The target is a bacterial SpoU-type tRNA/rRNA methyltransferase domain-containing protein: MLKLNARQLRTTEPDREVVKGIKKNPIYIILDNVLDTYNVGAIFRLCDAAAARKIYLCGATETPPNPKIKKASVSTWKWVDWEYAETAVSAIARLKAQNSQLKTDSPQAEKFKIVAVEQGKGSIDIKNFKPTYPLALVVGNETYGVSQEVLKIVDEIVELPMFGVNKSLNCMVACGIVLYKILELKN

The starting binder is a 122-residue nanobody (VHH): QVQLVESGGGLVQPGGSLRLSCAASGFSLSNSFPTWVRQAPGKGPEWIADIYGSKSSVRDDSTKGRFTISRDNAKNTLYLQMTSLKPEDTALYYCTALEIEDHRLAGSSFYRGPGTQVTVSS

The two are predicted to dock like this:
């Protein structure tokens, strides 16, 4: 598969047949009121790199087309699949509903796992996280984190341990670390 | 015993209206995220609408302005009011519910009904 660097992507678009041939990982990203367009664009770039299946842009999250998202994403918003949802809860419900096409077989019906990237009560350290698929990662607001209504319905909360004085980490950085840990474990 | 049971489907002419119902038992619909989904022959499931509290969302492209989601908490029932029906609305319509859980030691509970058929044809 031909890869393109950032300079090439600023001046050319990838071949659509090549994009269609990318084997997507069964991983979804949900942006719960991520306000900074740089973070939104960087997460598009992460999703391209990880071959994530789709991004949900929720609530107050800015959507393409937006010049700042175009720049920060290195235009990856054009071929990374995405859609808008009024709330992150709506995106979760939508994902579960669309992946619930089950026949009347075993009670062990496939479960779509919803994982919040957040610190707090009930969270587990990423080193103890054991991903199952398909899954969606929820990334929260730069100031307020993942909304309380989302935390009530997620299956797991994964946190990155913080060893310094600062208790917060940029949501895009946290998303990237968790996403690539998940990819490593999928091996 | 948890159940979601849809009703109100049937054969209707283009331009007509239908009101679908989804009766829930075994859990509180008001303490959940109920959703309407449809699946046309040969196509994947398509999310239509959801509601939580006083907020609702309806799919923007082909159904907004024609479909309305609502619920009656006293009857533990979800509704989908459909108007100006078109042949492309022909599908199996079913409801789902994502149950709210205050304790997250296990995954969330998700329920789906068997569906009710809507056929829009001359």
């Amino acid at each position: 598969m031909l890869k393109l660097n950032a300079r090439q992507l600023r001046t050319t678009e990838p071949d659509r047949e090549v994009v269609k041939g990318i084997k997507k990982n069964p991983i979804y990203i949900i942006l719960d009121n991520v306000l900074d367009t740089y973070n939104v664009g960087a997460i598009f770039r992460l999703c391209d790199a990880a071959a994530a299946r789709k991004i949900y842009l929720c609530g107050a999250t800015e959507t393409p087309p937006n010049p700042k998202i175009k720049k920060a994403s290195v235009s990856t918003w054009k071929w990374v699949d995405w859609e808008y949802a009024e709330t992150a809860v709506s995106a979760i419900a939508r994902l579960k509903a669309q992946n619930s096409q089950l026949k009347t077989d075993s009670p062990q019906a496939e479960k779509f796992k919803i994982v919040a990237v957040e610190q707090g009560k009930g969270s587990i350290d990423i080193k103890n996280f054991k991903p199952t698929y398909p899954l969606a990662l929820v990334v929260g607001n730069e100031t307020y984190g993942v909304s309380q209504e989302v935390l009530k319905i997620v299956d797991e909360i994964v946190e990155l341990p913080m060893f310094g004085v600062n208790k917060s980490l940029n949501c895009m950085v946290a998303c990237g670390i968790v996403l690539y840990k998940i990819l490593e474990l999928k091996n | 015993q948890v159940q979601l049971v849809e009703s109100g489907g049937g054969l209707v002419q283009p331009g007509g209206s239908l009101r679908l119902s989804c009766a829930a038992s075994g859990f509180s619909l008001s303490n959940s995220f109920p959703t309407w989904v449809r699946q046309a022959p040969g196509k994947g499931p398509e999310w239509i609408a959801d509601i939580y509290g006083s907020k609702s969302s309806v799919r923007d492209d082909s159904t907004k302005g024609r479909f309305t989601i609502s619920r009656d908490n006293a009857k533990n029932t979800l509704y989908l009011q459909m108007t100006s029906l078109k042949p492309e609305d022909t599908a199996l319509y079913y409801c789902t519910a994502l149950e709210i859980e205050d304790h997250r030691l296990a995954g969330s509970s998700f329920y789906r009904g068997p569906g009710t058929q809507v056929t829009v044809s001359s």

The site centres on a target helix bearing Val89, Ser90, Arg94, Lys96, Ala97 and Gln98, followed by a loop with Ser100 and Gln101. The nanobody meets it with all three binding loops (CDRs) and the framework residues Pro45, Trp47 and Arg112, while CDR3 also reaches target Ile157 on a strand. Numbering is sequential along each chain and follows no antibody scheme.

All structures and outcomes here are computed predictions, not laboratory measurements.

## Trial 1: Leu98Tyr

In this model, Leu98Tyr appears to leave the binder far worse at binding the target. In the starting design, this CDR3 leucine rests against target Lys96. With tyrosine, no reliable pose emerges, so poor accommodation of the larger ring is only an inference. The start remains the running best.

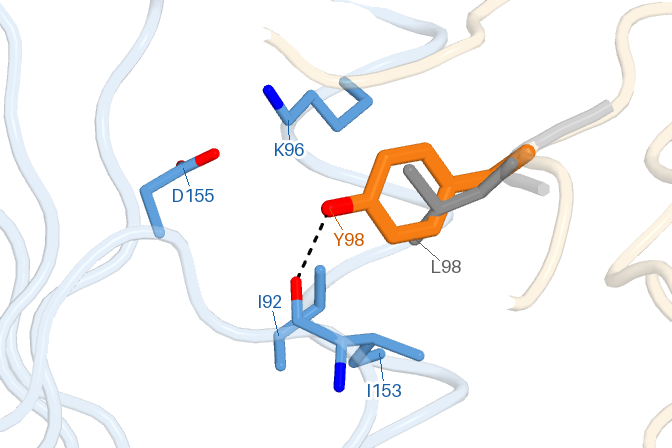
Leu98Tyr, with the old side chain gray, the new one orange, and target Ile92, Lys96, Ile153 and Asp155 blue. Dashes in these pictures mark polar contacts in a single prediction; the description keeps to bonds found in a majority of the models.

## Trial 2: Leu98Asn

After Leu98Asn, the binder is predicted to bind more loosely, and its placement is again uncertain. Asparagine is close to leucine in size but polar, and may be a poor partner for the hydrocarbon stem of target Lys96. Leucine stays.

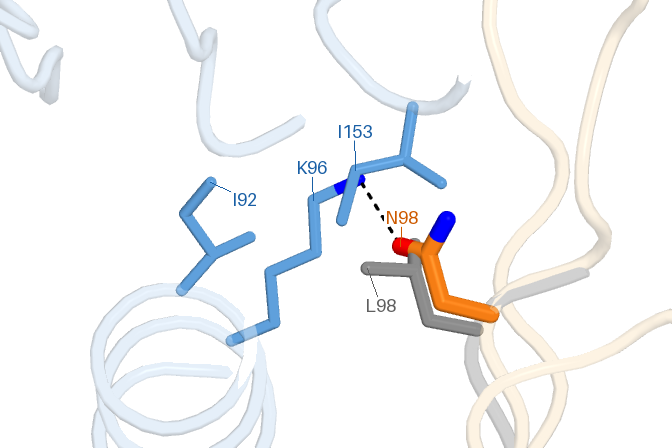
Leu98Asn with target Ile92, Lys96 and Ile153.

## Trial 3: Phe110Asn

Once Phe110Asn is made, the binder is expected to grip about as tightly as the running best does. The CDR3 phenylalanine lies against target Lys96, Ala97 and Ser100. Asparagine keeps only Lys96 but adds a hydrogen bond to its backbone, which may offset the lost packing. The replacement is not kept.

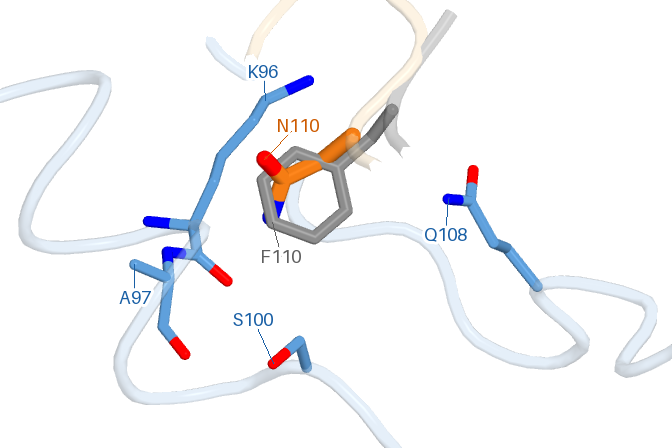
Phe110Asn with target Lys96, Ala97 and Ser100.

## Trial 4: Leu98Val

As modelled, Leu98Val leaves the binder no better or worse at binding. Valine touches target Ile153 where leucine touches Lys96, suggesting that a smaller aliphatic side chain can find comparable nonpolar contact here. The running best keeps leucine.

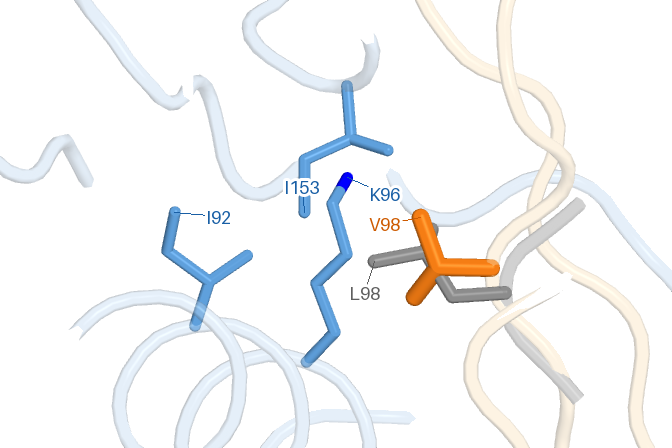
Leu98Val with target Ile92, Lys96 and Ile153.

## Trial 5: Ser57Asn

After Ser57Asn, predicted binding is much as before. This CDR2 serine only grazes target Glu86, and asparagine grazes both Glu86 and Ser90. Elsewhere, binder Ser108 gains a hydrogen bond to the backbone of target Ile153, without evident benefit. Serine stays.

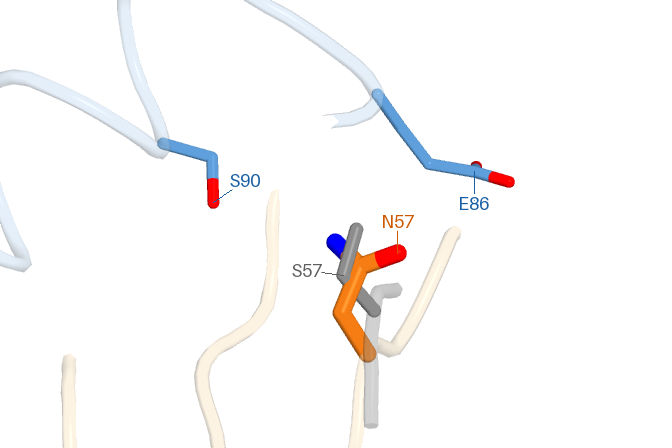
Ser57Asn with target Glu86 and Ser90.

## Trial 6: Arg59Ser

With Arg59Ser, the computed grip roughly matches that of the running best. The CDR2 arginine merely brushes target Gln98, and serine makes no consistent contact, so there seems little to lose in this pose. The replacement is not carried forward.

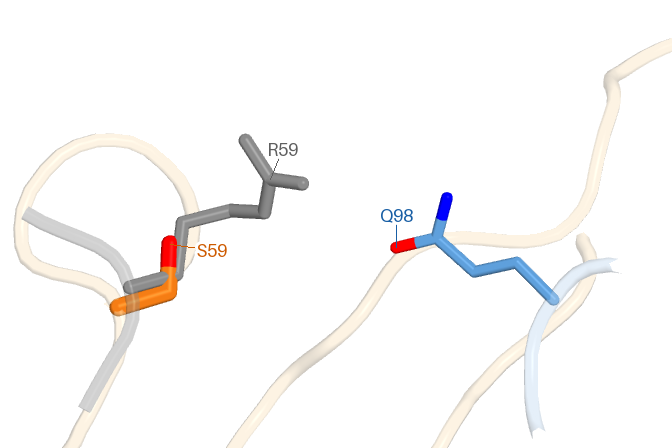
Arg59Ser with target Gln98.

## Trial 7: Arg104Ile

In this model, Arg104Ile appears to make the binder far better at binding. The CDR3 arginine lies against target Ile157, whereas isoleucine settles on Leu151 and the pose shifts. Binder Ile100 now meets target Ile153, binder Leu105 meets Gly122, and binder Trp47 hydrogen-bonds to Glu83.

A branched hydrocarbon plausibly suits this nonpolar patch better than a long, charged side chain, though the gain may owe as much to the new pose. This variant becomes the running best.

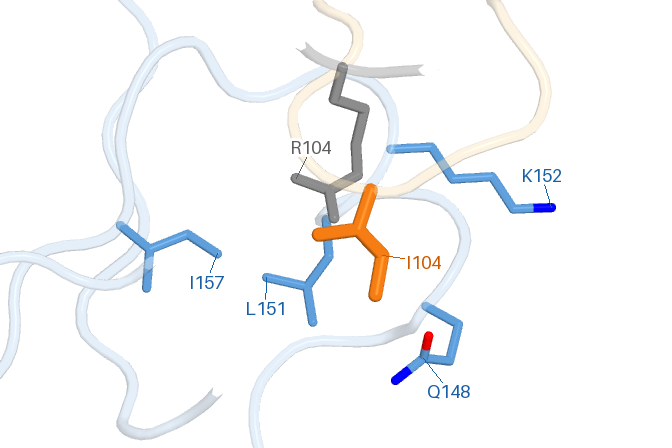
Arg104Ile, with the old binder laid onto the new pose, and target Gln148, Leu151, Lys152 and Ile157.

## Trial 8: Phe110Tyr

After Phe110Tyr, the binder is predicted to bind far more loosely. Tyrosine retains contact with target Lys96 and Ser100 and trades packing against Ala97 for a hydrogen bond to its backbone. Binder Trp47, however, loses its hydrogen bonds to target Glu83 and Gln98, along with its packing against Gln98. Accommodating the extra hydroxyl may disturb the framework's seating. Phenylalanine stays.

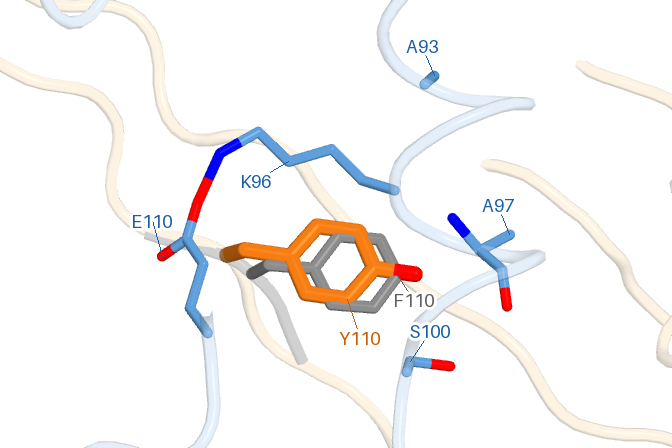
Phe110Tyr with target Lys96, Ala97 and Ser100.

## Trial 9: Phe110Trp

Once Phe110Trp is made, the binder is expected to grip more loosely than the running best does. Tryptophan keeps phenylalanine's partners and adds target Ala109, while binder Phe33 gains target Ser90 and Ala93. Yet binder Trp47 loses the same contacts as with tyrosine, suggesting that a larger ring here has a cost elsewhere. The replacement is dropped.

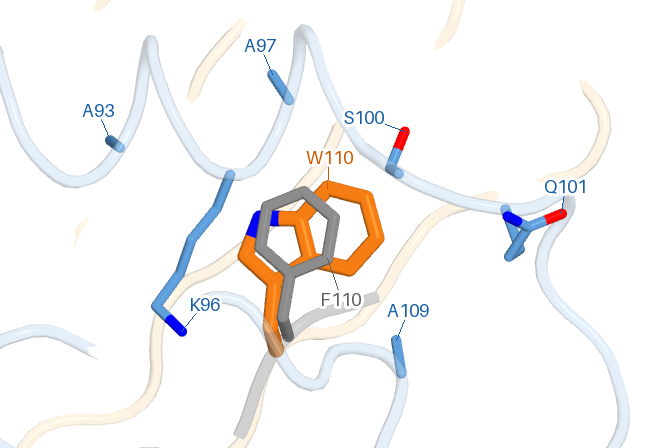
Phe110Trp with target Lys96, Ala97, Ser100 and Ala109.

## Trial 10: Ser57Arg

As modelled, Ser57Arg leaves the binder worse at binding. Serine skims target Glu86 and Arg94, whereas arginine lies against Glu86 and forms a salt bridge with it. Binder Phe33 also gains target Ser90 and Ala93.

However, the salt bridge that binder Asp50 makes with target Arg94 in the running best disappears, as do hydrogen bonds from binder Trp47 to target Glu83 and from binder Gly107 to target Lys152. The new charge pair seems not to repay these losses, and serine stays.

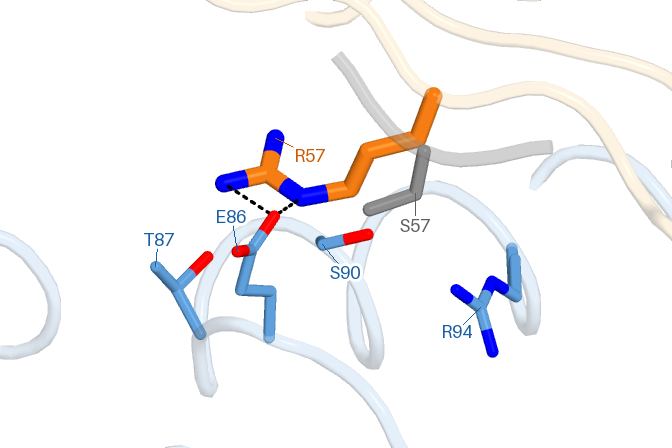
Ser57Arg with target Glu86, Thr87, Ser90 and Arg94.

## Trial 11: Asp50Tyr

After Asp50Tyr, predicted binding is far looser. This CDR2 aspartate pairs with the positive charge of target Arg94, which a bulky, neutral tyrosine cannot do. The variant has no dependable pose, so the effects of lost charge and added size cannot be separated. Aspartate is retained.

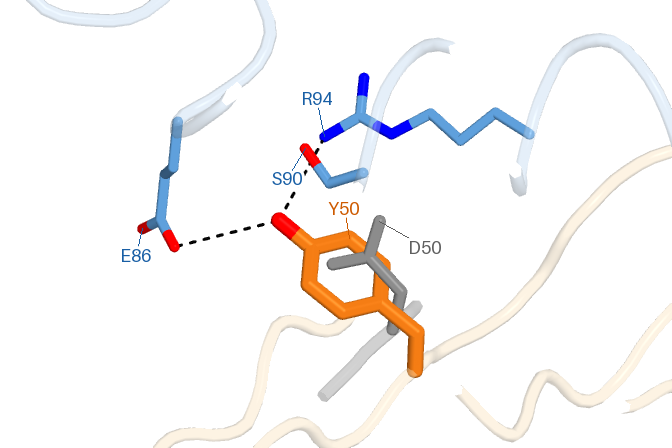
Asp50Tyr with target Glu86, Ser90 and Arg94.

## Trial 12: Phe33Ala

Once Phe33Ala is made, the binder is expected to grip more tightly than the running best does. The CDR1 ring presses on target Val89, while alanine only brushes Val89 and Ala93. Binder Tyr52 now packs against Val89, and binder Tyr94 and Leu98 reach target Leu102 and Ile92, respectively.

In exchange, binder Val37 and Tyr94 lose contacts with target Ala97, and binder Gly107 loses its backbone hydrogen bond to target Lys152. Removing the ring may let neighbouring side chains fit the helix better. This variant, carrying Arg104Ile and Phe33Ala, becomes the running best.

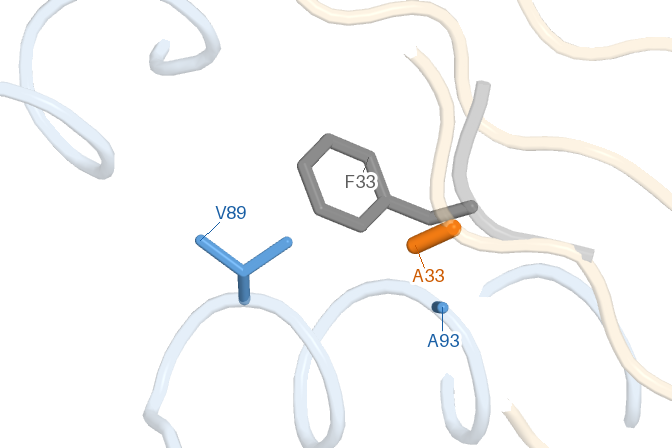
Phe33Ala with target Val89 and Ala93.

## Trial 13: Leu98Tyr

In this model, Leu98Tyr appears to leave the new running best far worse at binding. Leucine now nestles against target Ile92, Ala93 and Lys96. Tyrosine loses Ala93, although binder Tyr52 gains packing against target Glu149. The ring fares badly in both backgrounds, which suggests a mismatch of shape. Leucine stays.

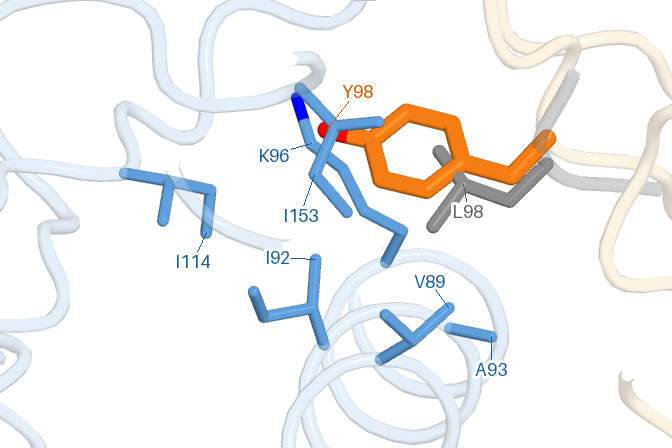
Leu98Tyr with target Ile92, Ala93, Lys96 and Ile153.

## Trial 14: Leu105Gly

After Leu105Gly, the binder is predicted to bind as before. Glycine gives up this CDR3 leucine's packing against target Gly122, Glu156 and Ile157 but preserves its backbone hydrogen bond with Leu151. Binder Tyr52 again gains packing against target Glu149. The main chain may matter more than the side chain here. The running best is unchanged.

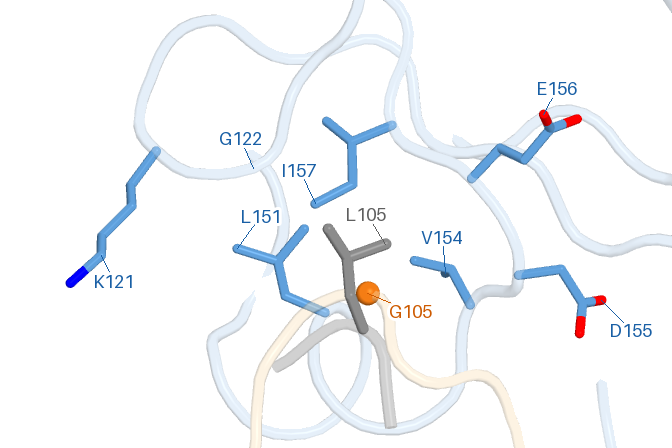
Leu105Gly with target Gly122, Leu151, Glu156 and Ile157.

## Trial 15: His103Asp

With His103Asp, the computed grip is about as tight as that of the running best. A negative charge in CDR3 could attract target Lys152, but aspartate, like histidine, hardly reaches it. Binder Arg112 gains a hydrogen bond to the backbone of target Ser100, to no clear advantage. Histidine stays.

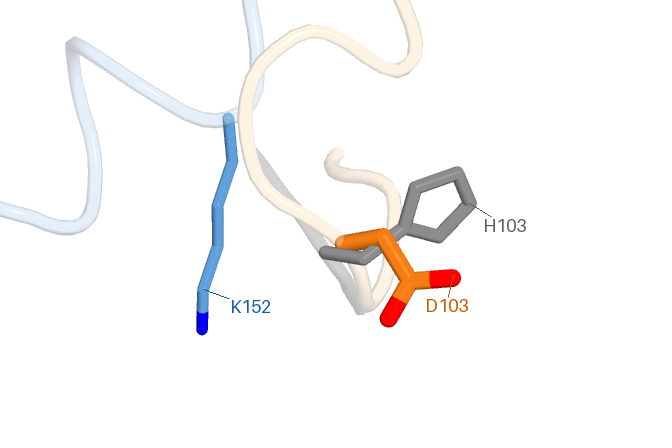
His103Asp with target Lys152.

## Trial 16: Leu98Trp

As modelled, Leu98Trp leaves the binder far worse at binding. Tryptophan keeps target Ile92, Ala93 and Lys96 and adds Ile153, while binder Tyr52 and Leu105 gain packing against target Glu149 and Val154, respectively. These contacts do not explain the decline, although crowding would fit the tyrosine results too. The replacement is dropped.

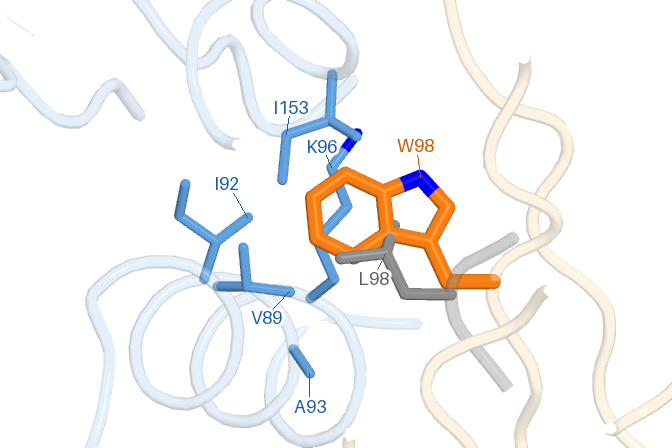
Leu98Trp with target Ile92, Ala93, Lys96 and Ile153.

## Trial 17: Phe110Arg

After Phe110Arg, predicted binding is about the same. Phenylalanine rests on target Lys96 and Ala97. Arginine lies against target Lys96 and Leu102, hydrogen-bonds to Ser100 and forms a salt bridge with the target's Glu110, while binder Ile100 gains target Lys152.

These gains may be cancelled by arginine's closeness to the positive charge of Lys96, and by lost packing of binder Tyr94, Thr96 and Leu98 against target Leu102, Ala97 and Ile92, respectively. Phenylalanine stays.

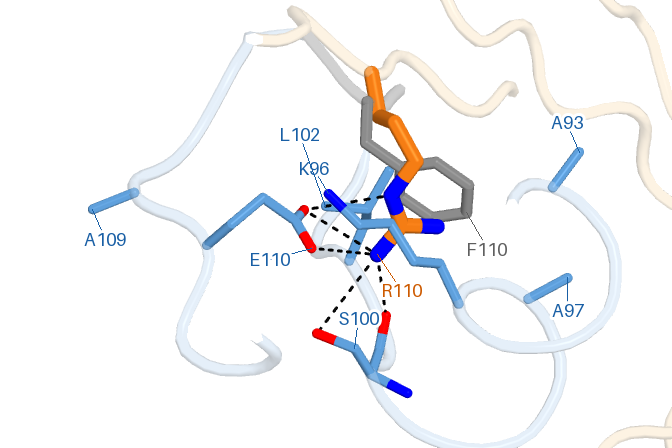
Phe110Arg with target Lys96, Ser100, Leu102 and Glu110.

## What this target wants from a binder

The best design of the series carries Phe33Ala and Arg104Ile and is predicted to bind far better than the start: QVQLVESGGGLVQPGGSLRLSCAASGFSLSNSAPTWVRQAPGKGPEWIADIYGSKSSVRDDSTKGRFTISRDNAKNTLYLQMTSLKPEDTALYYCTALEIEDHILAGSSFYRGPGTQVTVSS

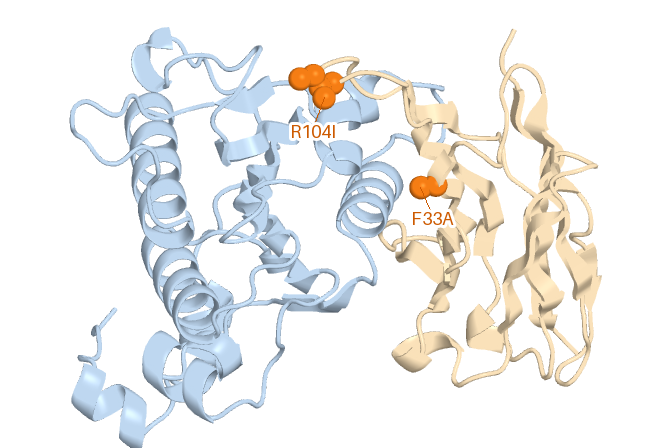
The final complex, with the target pale blue, the binder pale orange and the side chains that differ from the start as orange spheres.

In this confidently modelled interface, binder Trp47 lies against target Arg94 and Gln98 and hydrogen-bonds to Glu83, while binder Asp50 pairs with Arg94. The predictions favor preserving both that aromatic contact and that negative charge. Along the same helix, they favor a small side chain at binder position 33 and a modest aliphatic one at 98, facing target Ile92, Ala93 and Lys96. At binder position 104, they favor nonpolar isoleucine against target Leu151.

Binder position 110 suits phenylalanine and tolerates asparagine or arginine in the backgrounds tried. The replacements tried at binder positions 59, 103 and 105 make little difference.

The predictions argue against larger rings at binder position 110, aromatic residues or asparagine at 98, tyrosine at 50 and arginine at 57. Overall, they favor side chains that fit without disturbing the rest of the interface, since a new local contact often comes with losses elsewhere.